Target, a bacterial transcriptional activator domain-containing protein from Acidobacteriota: MVAAILRQVVGRESESQADNALVSAFRSQIVRALGEGRWRFADHFCDKLLAEEPRNLEAWLLKGHLAWRHFHDTQAALNCFQRVVILGGFESSNEYVARARNSLAQLLEQLS
Starting binder, a nanobody: EVQLVESGGGLVQAGGSLRLSCVASGIGYSLDAMAWYRQPPGNERDWVATIYGDDTAYADSVKGRFTVSRDNAKNTLYLQMNSLEPEDTATYYCWDIFENIWGQGTLVTVSS

In silico complex, binder last:
Amino acid sequence: MVAAILRQVVGRESESQADNALVSAFRSQIVRALGEGRWRFADHFCDKLLAEEPRNLEAWLLKGHLAWRHFHDTQAALNCFQRVVILGGFESSNEYVARARNSLAQLLEQLS
Amino acid sequence: EVQLVESGGGLVQAGGSLRLSCVASGIGYSLDAMAWYRQPPGNERDWVATIYGDDTAYADSVKGRFTVSRDNAKNTLYLQMNSLEPEDTATYYCWDIFENIWGQGTLVTVSS
Repeated sequence: MVAAILRQVVGRESESQADNALVSAFRSQIVRALGEGRWRFADHFCDKLLAEEPRNLEAWLLKGHLAWRHFHDTQAALNCFQRVVILGGFESSNEYVARARNSLAQLLEQLS
Repeated sequence: EVQLVESGGGLVQAGGSLRLSCVASGIGYSLDAMAWYRQPPGNERDWVATIYGDDTAYADSVKGRFTVSRDNAKNTLYLQMNSLEPEDTATYYCWDIFENIWGQGTLVTVSS
């Protein structure tokens, strides 16, 4: 909400509308890819979404879960979850940050 | 540990409707990325629908007839199935994409 308001307020309505349309299209591709089990496609479109919105916590969280659960790439998963916490803030009540902290804890427990 | 329990299956005549529920128990996180799959008797498991955030996607065979939705306050995923056909006969499973956890399934039988 705040990020969307800031984009509107800063007078970037034309650029912001184009960014929203691209992000919406990438989100649609992600949802379909997840349903079809096309994990590499989902990850690819997360990268495209993040090129438009580098601070998108939801997309970073999803990349972390793809890496962990489907690519079995522990380091990539840790990096993505850590990125969520760093971008969102440690004390944040943001649901994506809270989920990333829990995923980090679970992943680290599995490694011990 | 998170567990998923489907319910709402049963015997229904062609043209009828059913609503399936998938209740998540365990840690009370949002059901952000969830899917429904189905396994017809003697066949492989097929994707039905996915919900990711506010976005949804459907297999072509169910589009317009099935609706996936979520009530995070109840930790419940729903699948509303309308205009049921005999080809919809299957065991229906919910799947938590982030946790990679499946429910036990609920049987739907559509008679002509």

Numbering simply counts along each chain as shown. Everything here, poses and changes in binding alike, comes from computation; nothing was measured at the bench.

The site is almost entirely helical. The target offers a greasy strip (Ile30, Val31, Leu34, Leu61, Leu62, with Trp39 nearby) edged by charge: Arg27, Arg32, Arg69 and Arg99 on the basic side, Glu36, Glu58 and Glu95 on the acidic side. In the starting model, the binder's CDR2 lies along Arg27, Val31 and Leu34, its CDR3 reaches Leu62, His65 and Arg69, and its CDR1 sits near Glu95. Each variant below is compared with the working design, meaning the best one so far.

### Variant 1: F98Y

Swapped into the starting design, the F98Y change is predicted to boost binding to the target by a large margin. Binder Phe98, in CDR3, packs on target Leu62 and His65, and its backbone hydrogen-bonds to Arg69. Tyr98 gives up that hydrogen bond but packs on Leu61, Leu62, His65 and Arg99. The likely reason is that Tyr stays aromatic while covering more of the target. Tyr98 is carried forward.

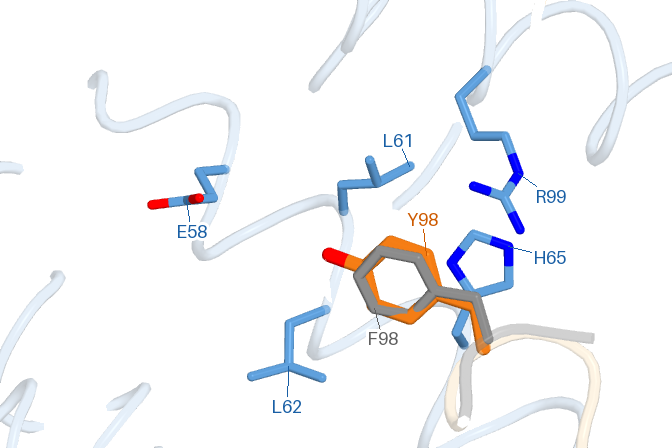
Close-up of F98Y with target residues Glu58, Leu61, Leu62, His65 and Arg99 (old side chain gray, new one orange, target blue). Only one of the repeated predictions is pictured each time, with dashes for its possible hydrogen bonds; the text goes by what most predictions agree on, which may be fewer bonds.

### Variant 2: D32I, G53R, D96E

After D32I, G53R and D96E, the predicted affinity for the target is much lower. Binder Asp32 (CDR1) sits near target Glu58 and Glu95, and Ile32 packs on Tyr96 instead. Arg53 (CDR2) forms a salt bridge with Glu58 but also lies close to Arg27, a like charge. Glu96 (CDR3) pairs with Arg99. Those new salt bridges don't explain the drop, though packing by binder Trp47 on Arg32 and Thr50 on Gly35 disappears. The three swaps can't be separated, and the working design stays as it was.

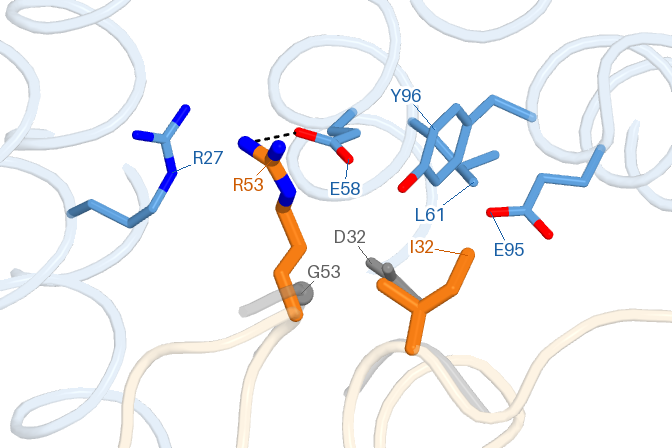
Close-up of D32I and G53R with target residues Arg27, Glu58, Leu61, Glu95 and Tyr96.

### Variant 3: D96Y

Here D96Y lowers predicted binding. Both the old Asp96 and the new Tyr96 of the binder make only slight contact with target Arg99. Elsewhere, binder Ser30 gains hydrogen bonds to Glu95, while Thr50 loses packing on Gly35 and Ala57 on Arg32. One plausible reason is charge: Asp suits a spot beside an Arg, and Tyr carries no negative charge to offer. The working design keeps Asp96.

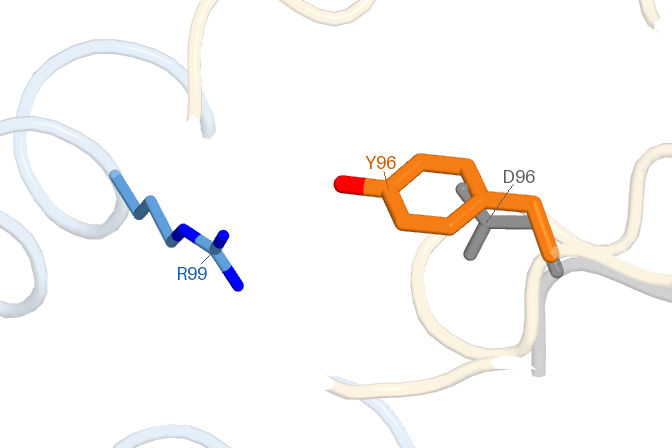
Close-up of D96Y with target residue Arg99.

### Variant 4: G28T, Y52F

According to the prediction, the G28T and Y52F variant binds the target better than the working design. Binder Tyr52, in the middle of CDR2, packs on target Ile30, Val31, Leu34, Glu58 and Leu62, with a backbone hydrogen bond to Arg27. Phe52 keeps all that packing and adds Arg27, but loses the hydrogen bond. Thr28, in CDR1, only grazes Asn102. Phe probably suits this greasy pocket because it has no hydroxyl to bury, though the two swaps came together. Both are carried forward.

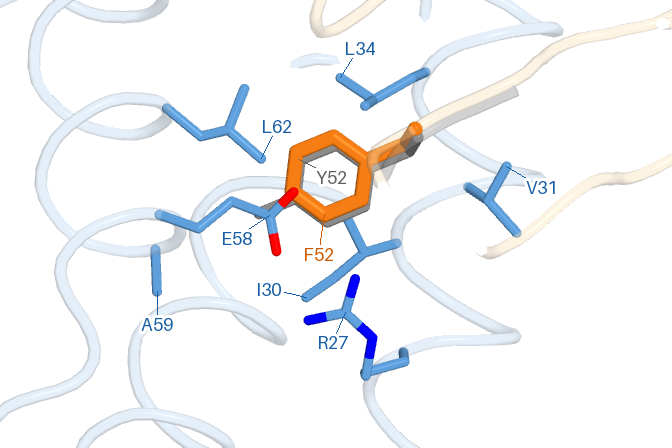
Close-up of Y52F with target residues Arg27, Ile30, Val31, Leu34, Glu58, Ala59 and Leu62.

### Variant 5: G53F, T56P

If G53F and T56P go ahead, the working design is expected to remain the better binder of the target. Gly53 of the binder hydrogen-bonds to target Glu58 through its backbone; Phe53 trades that for packing on Glu58 and Tyr96. Residue 56 touches Val31 only lightly either way. Neighboring Asp55 loses its packing on Arg27 and Val31, and Ala57 its packing on Arg32. Perhaps the bulkier residues disturb the CDR2 loop, but the pair can't be untangled. Neither swap is kept.

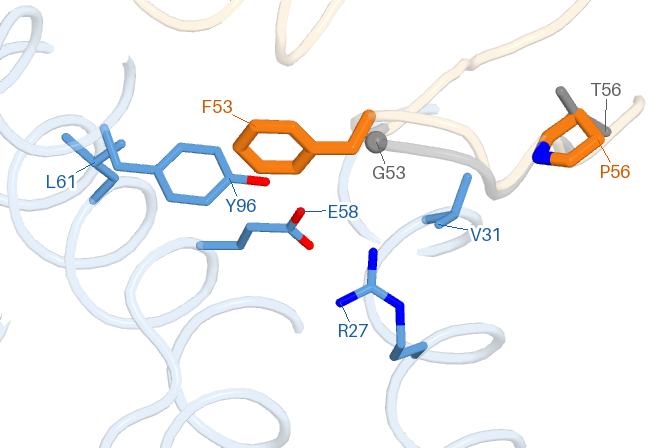
Close-up of G53F and T56P with target residues Arg27, Val31, Glu58, Leu61 and Tyr96.

### Variant 6: Y98L

Swapped into the working design, the Y98L change is predicted to impair binding to the target severely. Binder Tyr98 packs on target Leu61, Leu62, His65 and Arg99. Leu98 holds on to Leu62 and His65 and picks up a backbone hydrogen bond to His65, but loses Leu61 and Arg99. Since this is a single swap, the loss belongs to it: Leu is smaller and not aromatic, so it likely fills the spot less well. Tyr98 stays.

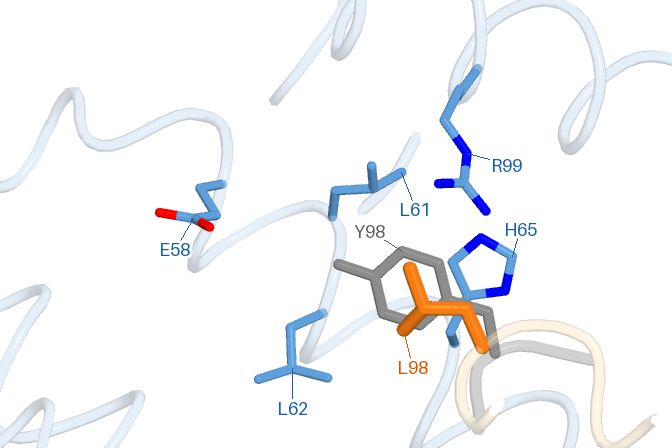
Close-up of Y98L with target residues Glu58, Leu61, Leu62, His65 and Arg99.

### Variant 7: D55T, E99V

After D55T and E99V, the predicted affinity for the target is lower. Binder Asp55 (CDR2) has a salt bridge with target Arg27 and packs on Arg27 and Val31; Thr55 keeps the packing and swaps the salt bridge for a hydrogen bond. Glu99 (CDR3) bridges to Arg69 and Arg99, whereas Val99 merely brushes Arg69. Lost charge pairing is the likely reason, with the shares unclear. The working design is unchanged.

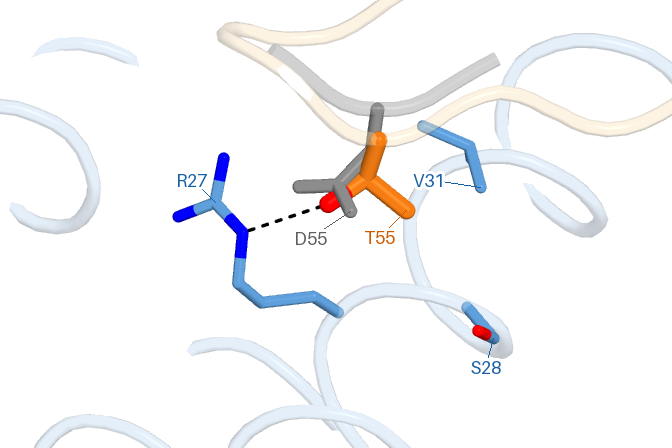
Close-up of D55T with target residues Arg27, Ser28 and Val31.

### Variant 8: E99V

Here E99V, on its own, lowers predicted binding. Binder Glu99 gives up its salt bridges with target Arg69 and Arg99, and Val99 has only a faint contact with Arg69 in return. An uncharged side chain can't pair with two Arg residues, which probably accounts for the loss. Glu99 remains in the working design.

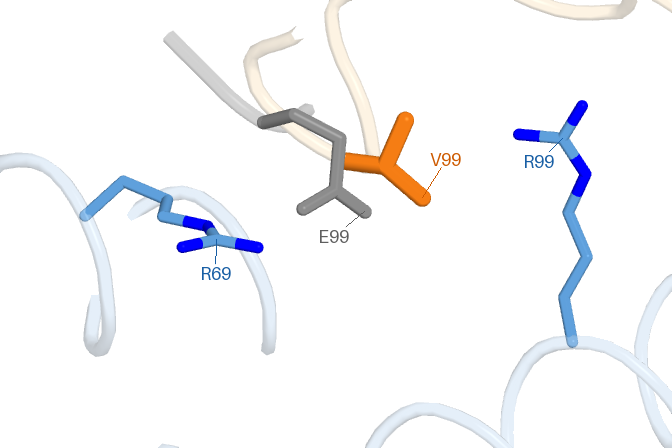
Close-up of E99V with target residues Arg69 and Arg99.

### Variant 9: D54G, D55T, E99V

According to the prediction, the D54G, D55T and E99V variant binds the target much worse than the working design. Thr55 and Val99 behave as in variant 7, so D54G is what separates the two, and the drop is now larger. Yet residue 54 of the binder has only a light contact with target Arg27 before and after. The contacts don't explain the extra loss; Gly's added loop flexibility is one possibility. Nothing is carried forward.

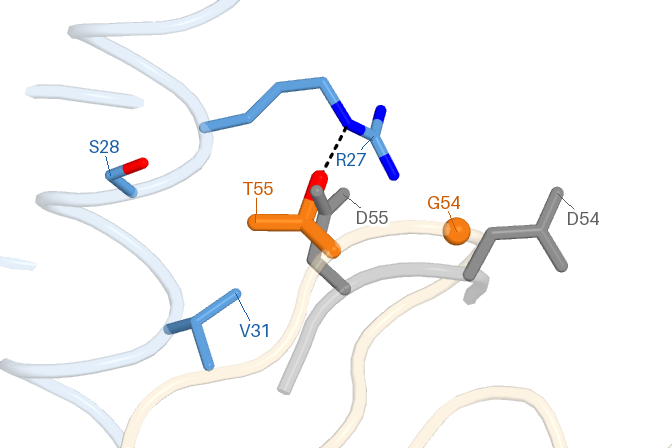
Close-up of D55T and D54G with target residues Arg27, Ser28 and Val31.

### Variant 10: F52E, N100Y

If F52E and N100Y go ahead, the working design is expected to be by far the better binder of the target. Phe52 packs across target Arg27, Ile30, Val31, Leu34, Glu58 and Leu62, and Asn100 (CDR3) packs on His70. The model finds no reliable placement for the variant, so there are no new contacts to read. A charged Glu among those greasy residues is a likely problem, but N100Y may contribute. Phe52 and Asn100 stay.

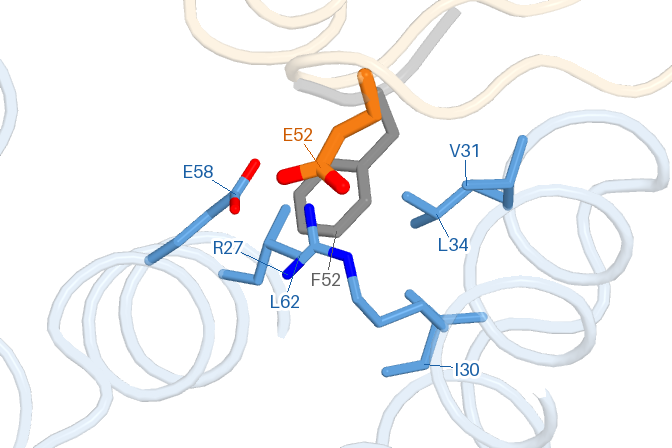
Close-up of F52E with target residues Arg27, Ile30, Val31, Leu34, Glu58 and Leu62.

### Variant 11: F52D, Y58D, E99Y

Swapped into the working design, the F52D, Y58D and E99Y changes are predicted to impair binding to the target badly. They replace Phe52 and its broad packing, Tyr58 (CDR2), whose backbone hydrogen-bonds to target Arg32, and Glu99 with its two salt bridges. Again the modelled pose can't be trusted. Asp52 would put a charge in the greasy pocket, a plausible cause, but three swaps share the result. The working design stands.

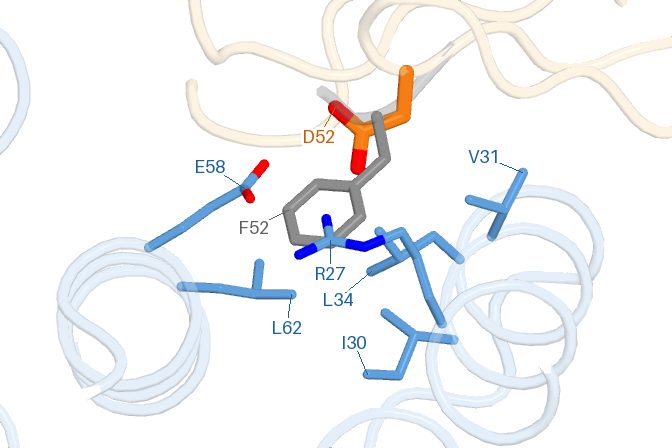
Close-up of F52D with target residues Arg27, Ile30, Val31, Leu34, Glu58 and Leu62.

### Variant 12: T28H, I97N

After T28H and I97N, the predicted affinity for the target is about the same. Binder Ile97 (CDR3) packs on target Leu34 and Trp39 and hydrogen-bonds to His70 through its backbone. Asn97 drops the packing and reaches His70 with a side-chain hydrogen bond. His28 has no lasting contact. The polar contact may roughly offset the lost greasy one. With no clear gain, Thr28 and Ile97 are retained.

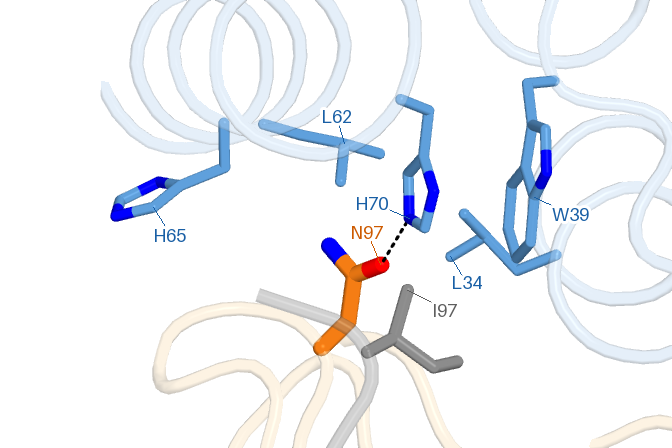
Close-up of I97N with target residues Leu34, Trp39, Leu62, His65 and His70.

### Variant 13: S30L, T50D, F52N

Here S30L, T50D and F52N together lower predicted binding sharply. Ser30 (CDR1) only skims target Glu95 and Arg99, but Thr50 (CDR2) packs on Val31 and Gly35 and its side chain hydrogen-bonds to the Gly35 backbone, while Phe52 fills the greasy pocket. No dependable pose emerges for the variant. Asn52 is uncharged but still polar, so polarity at 52 may be enough to hurt, although the other swaps could matter too. None is kept.

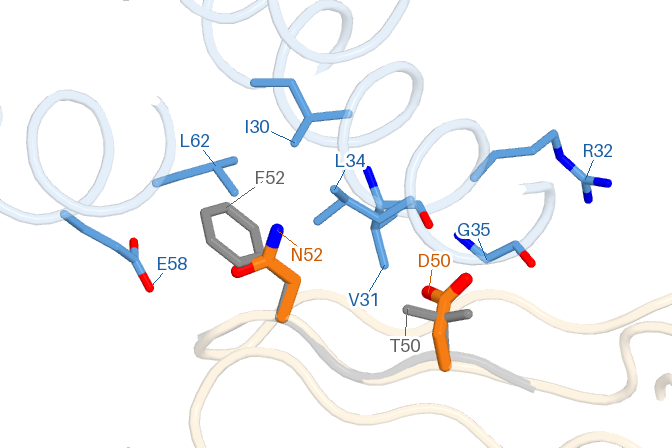
Close-up of F52N and T50D, laid onto the earlier design's pose, with target residues Ile30, Val31, Arg32, Leu34, Gly35, Glu58 and Leu62.

### Variant 14: Y29I, D55T, E99V

According to the prediction, the Y29I, D55T and E99V variant binds the target better than the working design. D55T and E99V without Y29I came out worse in variant 7, so Y29I makes the difference in this setting. Binder Tyr29 (CDR1) packs on target Arg99, while Ile29 has no lasting contact. Instead, neighboring Leu31 now packs on Glu95, Tyr96 and Arg99. Perhaps the smaller Ile gives Leu31 room to settle. All three swaps are carried forward.

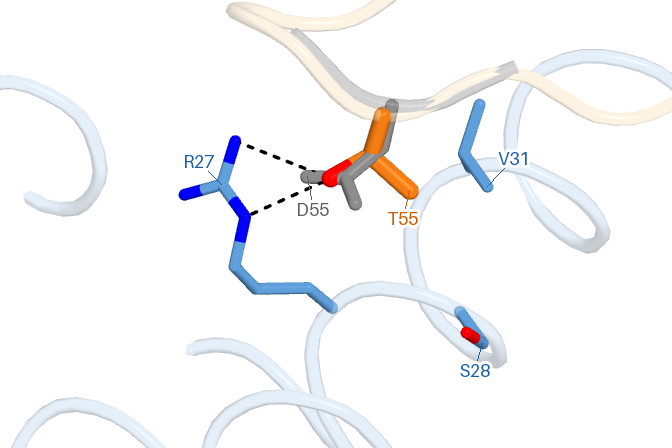
Close-up of D55T with target residues Arg27, Ser28 and Val31.

### Variant 15: T28D, G53H, Y98L

If T28D, G53H and Y98L go ahead, the working design is expected to remain the better binder of the target. Leu98 packs only on target His65, where Tyr98 also covers Leu61 and Leu62. His53 loses the backbone hydrogen bond to Glu58, and residue 28 barely meets Arg99 either way. The smaller, non-aromatic Leu is a likely contributor, in line with variant 6, but not provably the only one. The working design is unchanged.

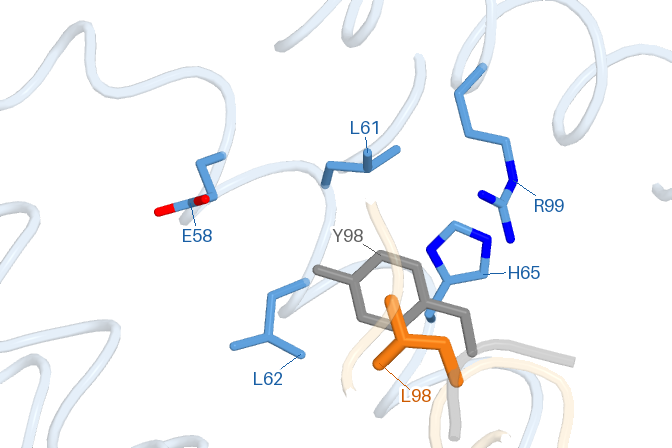
Close-up of Y98L with target residues Glu58, Leu61, Leu62, His65 and Arg99.

### Variant 16: T55D, Y98F, V99S

Swapped into the working design, the T55D, Y98F and V99S changes are predicted to leave binding to the target about where it was. Asp55 regains the salt bridge with target Arg27. Phe98 keeps Tyr's packing on Leu61, Leu62 and His65 and adds a backbone hydrogen bond to Arg69. Ser99, like Val99, makes little contact. Keeping an aromatic ring at 98 may be why little changes. The working design holds, so variant 14 is the overall best, predicted to bind far better than the start.

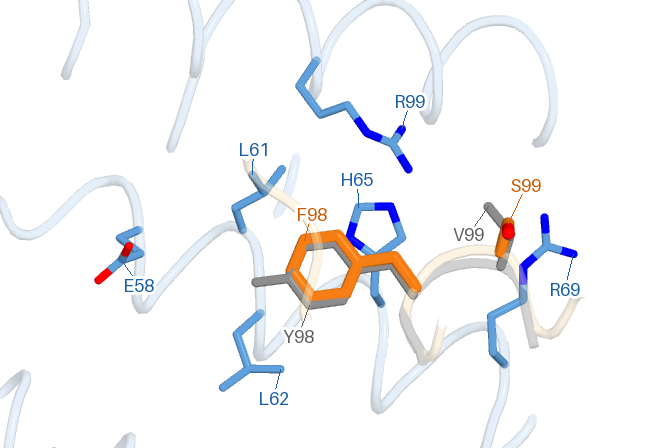
Close-up of Y98F and V99S with target residues Glu58, Leu61, Leu62, His65, Arg69 and Arg99.

Final design: EVQLVESGGGLVQAGGSLRLSCVASGITISLDAMAWYRQPPGNERDWVATIFGDTTAYADSVKGRFTVSRDNAKNTLYLQMNSLEPEDTATYYCWDIYVNIWGQGTLVTVSS

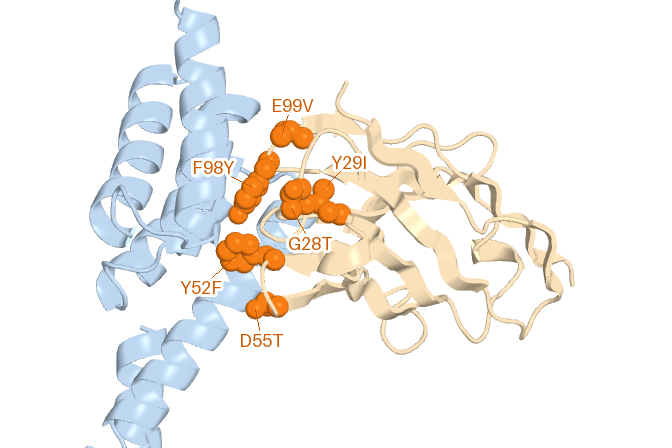
The whole final complex, target pale blue and binder pale orange, with the side chains that differ from the start shown as orange spheres.

### What this target wants from a binder

The predictions favor a greasy, aromatic core. Position 52 should be Phe, or Tyr as second choice, lying over Ile30, Val31, Leu34 and Leu62; every variant with Glu, Asp or Asn there fell sharply, though always alongside other swaps. Position 98 needs an aromatic ring against Leu61, Leu62 and His65. Leu is the one to avoid, while Tyr's edge over Phe was large early on and not evident later, in a mixed variant.

Around that core, context matters. Position 55 works as Asp or Thr, both of which engage Arg27. Glu at 99 pairs with Arg69 and Arg99, and losing it alone costs binding, yet Val is tolerated once Ile29 is present and Leu31 packs on Glu95, Tyr96 and Arg99. Asp96 is best left alone, as is Gly53, whose replacements all came in losing combinations. Position 97 accepts Ile, and perhaps Asn, near His70.